Side-chain replacements in a minibinder against an anti-sigma factor antagonist

The target was an anti-sigma factor antagonist from Acidobacteriota.

Target sequence: MLLTIHPKEVQDVVVLELSGKIVAGQEADSVRSQIRDLLATGHKKIFLNMREVTRVDSTGIGMLVESAIFTAKQGGHLKLVNVPRLVQSILLTHRLLQAFEIYPSEEEALASLAKKAAEPAA

Starting binder sequence: SPRERMKALLDEVVDLIANGAPPDRIEEVAEEIIRYYDEHPGEFSEEPLRIAKLALQKVRILREMAQ

Modelled complex:
Amino acid sequence: MLLTIHPKEVQDVVVLELSGKIVAGQEADSVRSQIRDLLATGHKKIFLNMREVTRVDSTGIGMLVESAIFTAKQGGHLKLVNVPRLVQSILLTHRLLQAFEIYPSEEEALASLAKKAAEPAA
Amino acid sequence: SPRERMKALLDEVVDLIANGAPPDRIEEVAEEIIRYYDEHPGEFSEEPLRIAKLALQKVRILREMAQ
């Protein structure tokens, strides 16, 4: 398999550290499955750390979009952190760069959750 | 009620995506969410609109993959 997923917990957030290729096959399926399992067990704050991601194909992009939908439906947050410039370019080409919450670091993504909690929905 | 109708639409679009429904069906429900959101200003958070827009991006990807 061309992808490694290493989960860790930071505060009440699960960070999935992704290394390798998010492409059609077991790679995209494993990311989808881990996110669904986290949501099913009540973990609604999920970061995808993409520092070591080297490729994303159309299936991987579709999986990321689907996972954002499922997370949002559960009242949760799916955030992309440390997105490499190559992956940012792929997202831009698909007009998806603004569809995701993207942060340059886990620290900044964590800070965004604290700020969001202080601004309840009107 | 508007809240009950929106919840039903959101449940439907999520079920359609999860079950691999045809892109045309997903699009139909996503567009209805957007219309309903626009018809009831101030009654919903932004999340239904965000979900519908993501669903339309999924439709676009699915159609591109079919070519």

All structures and binding effects described here were predicted by computation, not measured in a laboratory.

(1) For L62->R, the prediction was a large setback relative to the starting binder, which served as the first template. Binder L62, in helix 3, had made no lasting contact with the target, yet with arginine there the complex could not be modeled reliably. Lost contacts do not explain this, although a charge in place of leucine may have disturbed the binder's own fold. The template was kept.

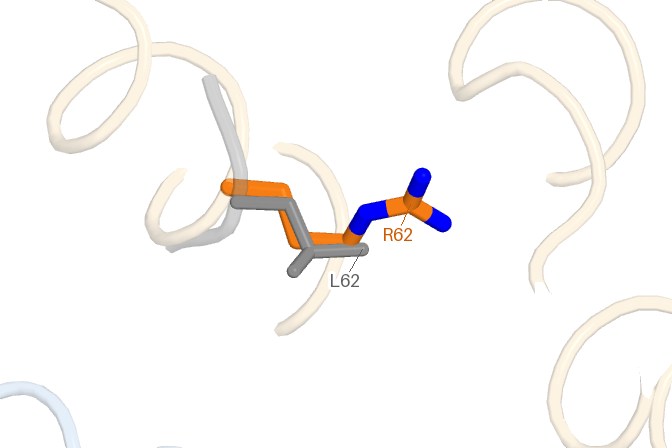
L62->R, with no target residue near enough to draw; in the close-ups, old side chains are gray, new ones orange and target residues blue. Dashes in these pictures mark polar contacts in a single prediction; the text follows the consensus of the predictions, so the two can differ.

(2) With M65->A, the model indicated impaired binding to the target. Binder M65, near the end of helix 3, had rested against target S58, whereas alanine made no persistent contact. A methyl group was probably too short to reach this edge of the site, and the replacement was dropped.

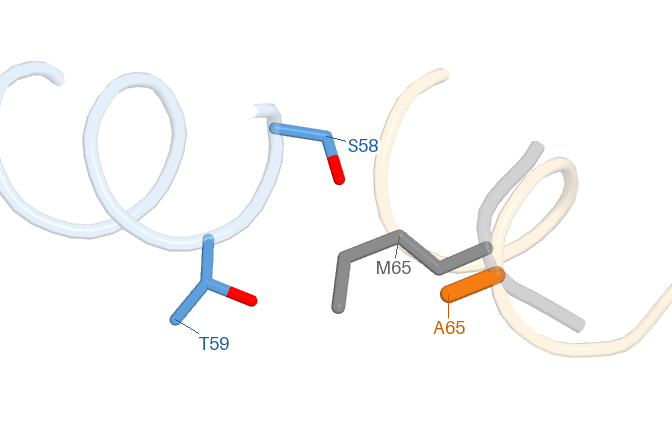
M65->A beside target S58 and T59.

(3) The complex formed with G20->R + R50->K + M65->Q was predicted to be much tighter than that of the template. Binder Q65 hydrogen-bonded to target S58 and T59, offering a polar amide to small hydroxyl-bearing residues where methionine had only touched S58. In helix 3, binder R50 had grazed target A72, A99 and E101, while K50 formed a salt bridge with E101. In a binder loop, G20 had had no regular partner, and R20 lay near target R32, a pairing of like charges that would not ordinarily help. The new polar bonds offered a plausible explanation, but no single replacement could be credited. This variant became the template.

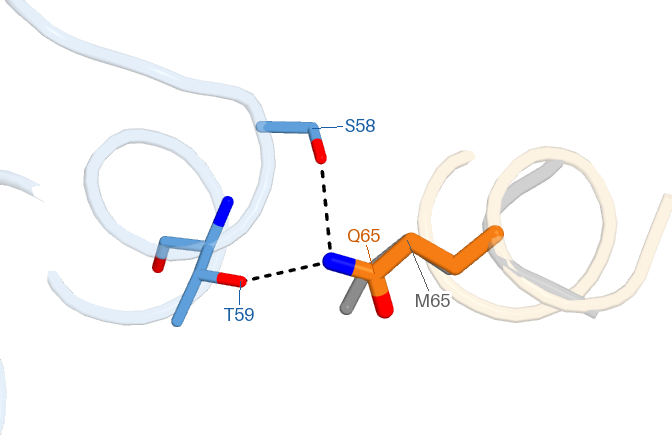
M65->Q beside target S58 and T59.

(4) Modeling suggested that, upon Q57->D, the binder gained affinity for the target. Both glutamine and aspartate at this helix 3 position lay against target L96. The new contact was elsewhere, as binder R60 settled against target R95, which it had also done in the starting complex. A negative charge near these two arginines may have eased their repulsion, although no salt bridge from D57 was seen. The replacement was carried forward.

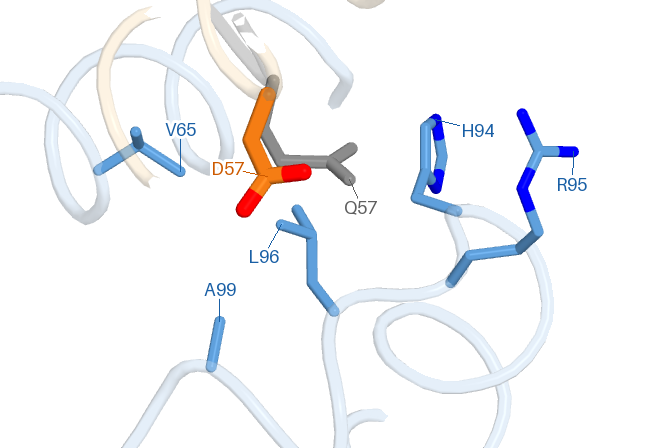
Q57->D with target V65, H94, R95, L96 and A99.

(5) L10->Y + L54->F + A55->V was classed as strongly affinity-reducing in the prediction. In the template, binder L10 of helix 1 had leaned on target K73. In helix 3, L54 had fitted against the hydrophobic patch of target V65, A68 and I69, and A55 had just brushed I69. The variant yielded no trustworthy binding arrangement. All three side chains had grown, so crowding was a reasonable suspicion, though their separate effects were unknown. None was adopted.

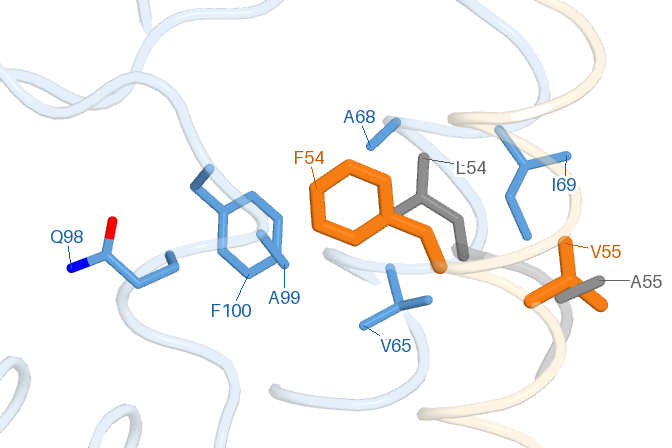
L54->F + A55->V laid onto the template's pose, with target V65, A68, I69, Q98, A99 and F100.

(6) Variant A18->I + A55->L had a far lower predicted affinity than the template. Binder A18, in helix 1, had lightly touched target F70, as A55 had touched target I69. Larger hydrophobic residues might seem suited to such partners, but the model could not place the variant on the target with any assurance. One or both alanines may have occupied a space too tight for a branched side chain. The template was unchanged.

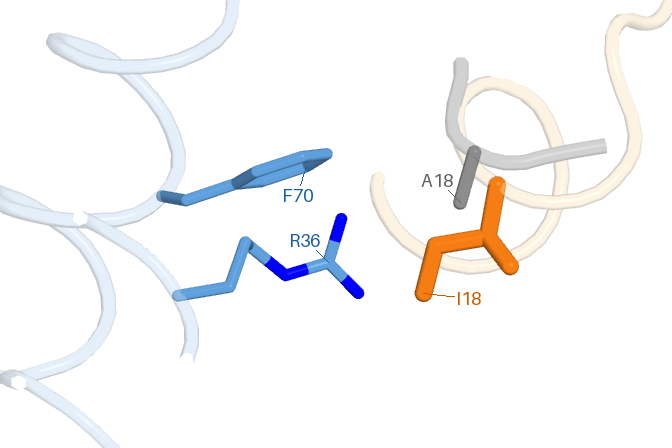
A18->I laid onto the template's pose, with target R36 and F70.

(7) For L62->R, now made in the current template, the prediction was again a large setback. As before, binder L62 had no regular target partner, and the arginine variant gave no dependable complex. The same result in two backgrounds suggested a requirement of the binder itself, and leucine stayed.

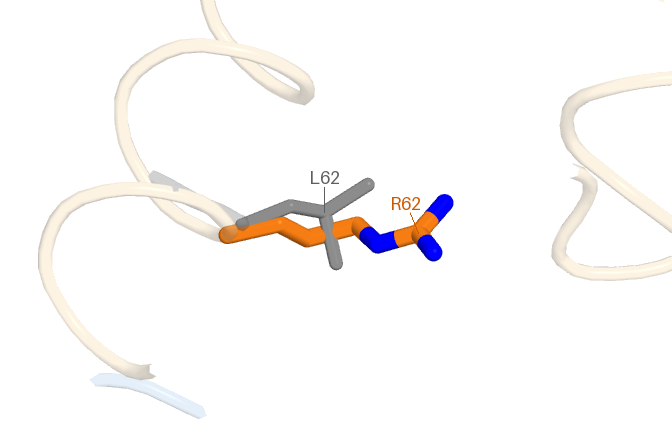
L62->R laid onto the template's pose, with no target residue near enough to draw.

(8) With V13->L + D57->L + Q65->M, the model indicated essentially unaltered binding. Position 13 in binder helix 1 stayed clear of the target with either residue. Binder L57 lay against target L96, as aspartate had. Binder M65 touched target S58 and T59 but lacked the glutamine's hydrogen bond to S58. Better hydrophobic contact at 57 may have offset lost polar interactions, or each effect may simply have been small. The template was retained.

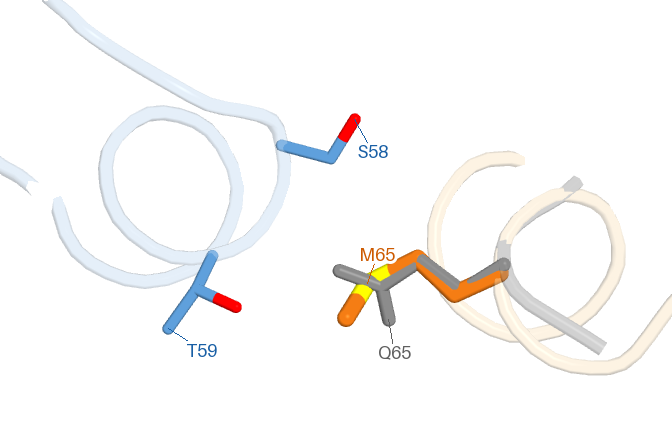
Q65->M beside target S58 and T59.

(9) The complex formed with E47->V was predicted to be much looser than that of the template. Binder E47, in helix 3, had rested against target A72, and the valine variant could not be positioned convincingly. So modest a contact hardly explained the result. A branched hydrophobic group may have been a poor fit at this edge of the interface, and it was not kept.

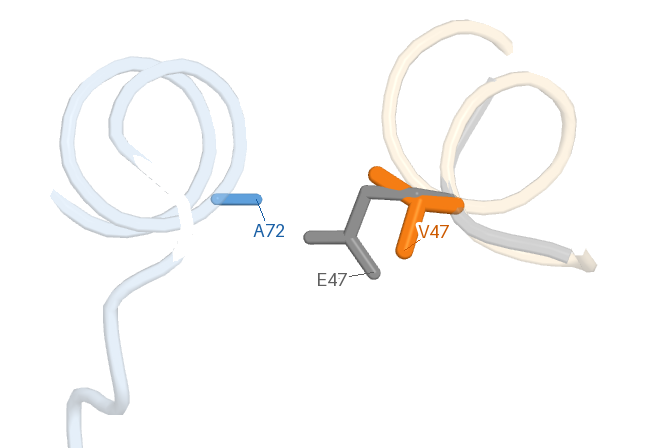
E47->V laid onto the template's pose, with target A72.

(10) Modeling suggested that, upon D11->E + A18->I + R60->F, the binder lost much of its affinity. Binder D11, in helix 1, had formed a salt bridge with target K73, and A18 had skimmed target F70. Binder R60, in helix 3, had lain along target R95 and hydrogen-bonded to the backbone of target H94. The variant's placement was too uncertain to assign new contacts. Glutamate preserved the charge at 11, but a phenylalanine side chain cannot donate the hydrogen bond at 60, and A18->I had already appeared in an unfavorable variant. The cause remained unresolved, and all three were discarded.

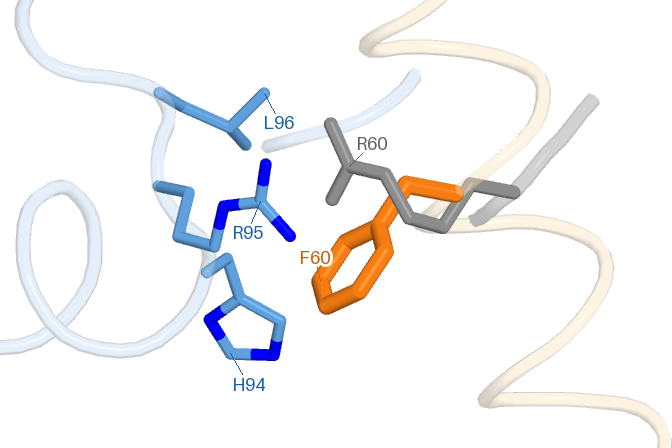
R60->F with target H94, R95 and L96.

(11) I51->L was classed as strongly affinity-reducing in the prediction. Binder I51, in helix 3, had nestled against target A72 and K73, whereas leucine contacted target I69 instead. A new hydrogen bond from binder K58 to the backbone of target G62 did not make up the difference. Because the two isomers share size and hydrophobicity, the position of the branch probably mattered here. Isoleucine was kept.

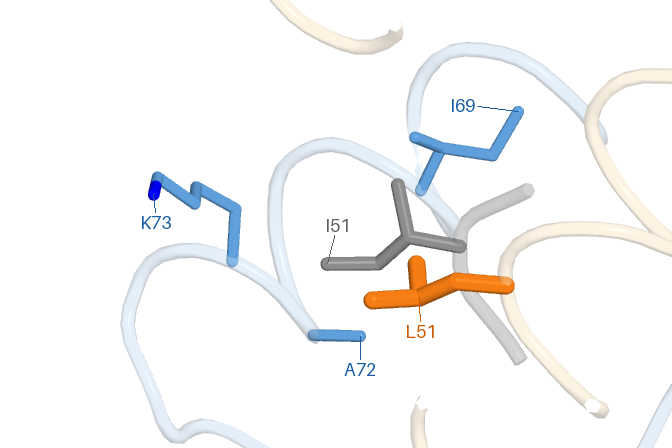
I51->L with target I69, A72 and K73.

(12) Variant E47->L had a far lower predicted affinity than the template. Binder E47 had touched target A72, and leucine, like valine, left the bound arrangement undetermined. Leucine is comfortable in helices, so valine's weak helix preference could not account for both results. Hydrophobic bulk was the shared feature, though the contacts did not reveal why it would be costly. The template stood.

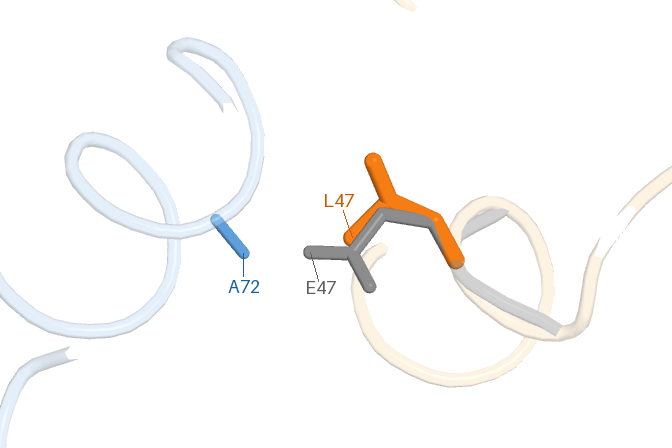
E47->L laid onto the template's pose, with target A72.

(13) For I61->T, the prediction was a large setback. Binder I61, in helix 3, had sat against target I61 and G62, where the glycine's lack of a side chain leaves room for a hydrophobic partner. With threonine, no credible complex emerged. The shorter, polar residue presumably filled that space poorly, and it was rejected.

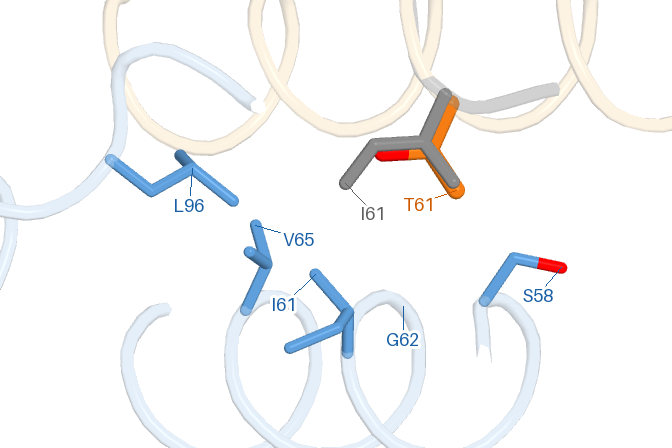
Binder I61->T laid onto the template's pose, with target S58, I61, G62, V65 and L96.

(14) With A55->L alone, the model indicated severely impaired binding. Binder A55 had only grazed target I69, and the leucine variant found no well-defined position on the target. This replacement could therefore account for the result of variant 6 by itself, leaving the effect of A18->I unknown. Together with variant 5, it suggested little spare room at position 55, where alanine was retained.

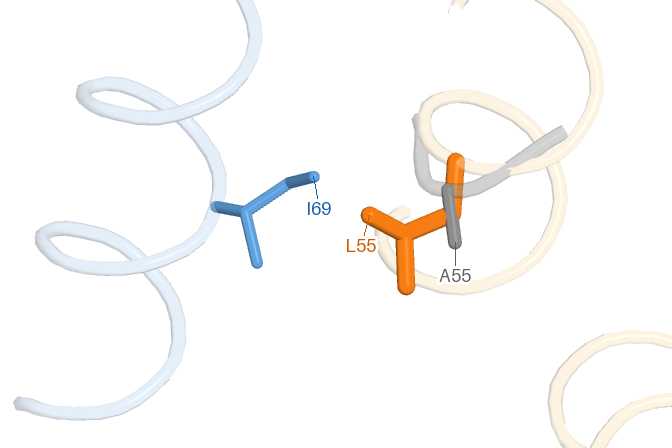
A55->L laid onto the template's pose, with target I69.

(15) The complex formed with I17->V + K58->L was predicted to be tighter than that of the template. In helix 1, binder V17 kept the isoleucine's contacts with target E66, I69 and F70, and added a backbone hydrogen bond to target R32. In helix 3, binder L58 gave up the lysine's salt bridge with E66 and lay against target G62 and E66. Binder A18 also gained a backbone hydrogen bond to R32 and firmer contact with F70, while binder R20 came to rest against R32. The two shorter side chains may have let the surfaces fit more closely, though their contributions were not separated. This variant became the template.

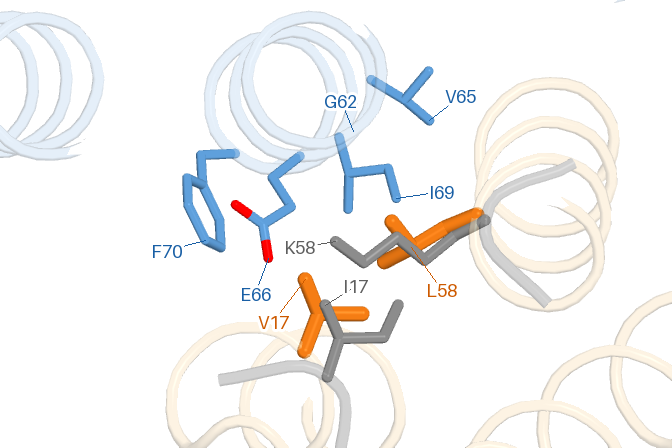
I17->V + K58->L with target G62, V65, E66, I69 and F70.

(16) Modeling suggested that, upon E43->S + F44->L + E47->A, the binder retained about the same affinity. Binder loop positions 43 and 44 had no lasting target contact before or after. Binder E47 had only brushed target A72, K73 and G75, and alanine lost these contacts at no apparent net cost. Glutamate thus seemed dispensable in this combination, which pointed to the added hydrophobic bulk as the trouble with valine and leucine. The template was kept.

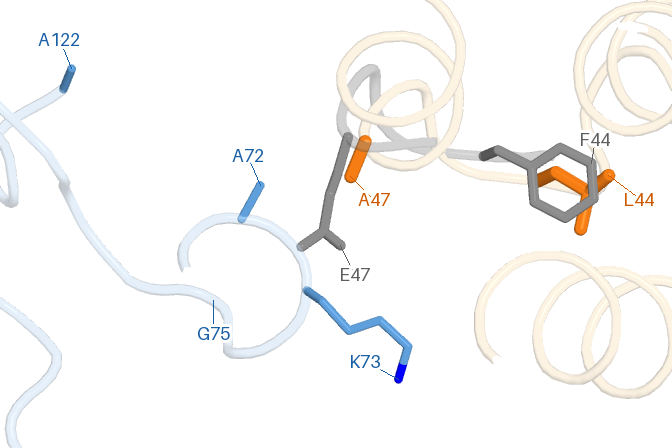
F44->L + E47->A with target A72, K73, G75 and A122.

The best design was variant 15, which carried I17->V + G20->R + R50->K + Q57->D + K58->L + M65->Q. It was predicted to bind far better than the starting binder, and its interface was modeled with confidence.

Final binder sequence: SPRERMKALLDEVVDLVANRAPPDRIEEVAEEIIRYYDEHPGEFSEEPLKIAKLALDLVRILREQAQ

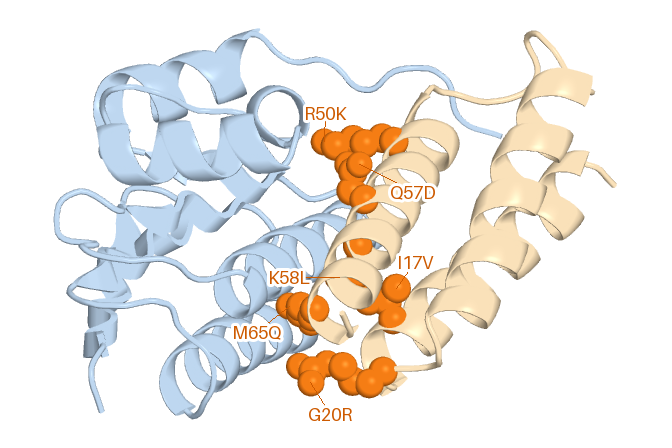
The final complex, with the target pale blue, the binder pale orange and side chains that differ from the start as orange spheres.

The predictions favored a closely fitted hydrophobic center built from binder helices 1 and 3. Binder L10, V14, V17 and A18 covered the target surface formed by E66, I69, F70 and K73, while L54 met target V65, A68 and I69. The clearest preferences were for isoleucine at binder 51, against target A72 and K73, isoleucine at binder 61, against target I61 and G62, and a small residue at binder 55. Leucine at 58, paired with valine at 17, was preferred even at the cost of a salt bridge.

Around this center, the favored design supplied polar partners: D11 for target K73, R60 for the backbone of target H94, R20 for target E66, and backbone groups at 17 and 18 for target R32. Binder 65 did best with a side chain long enough to reach target S58, either glutamine or methionine. Beside target L96, aspartate at binder 57 was preferred to glutamine, and leucine was tolerated in combination. The K50 salt bridge was not among the final contacts.

The predictions argued against alanine at binder 65, leucine at 51 or 55, threonine at 61, valine or leucine at 47, and arginine at 62, even though that position made no steady contact with the target. Larger residues at binder 10, 18 and 54, and phenylalanine at 60, appeared only in unfavorable combinations and remained suspect.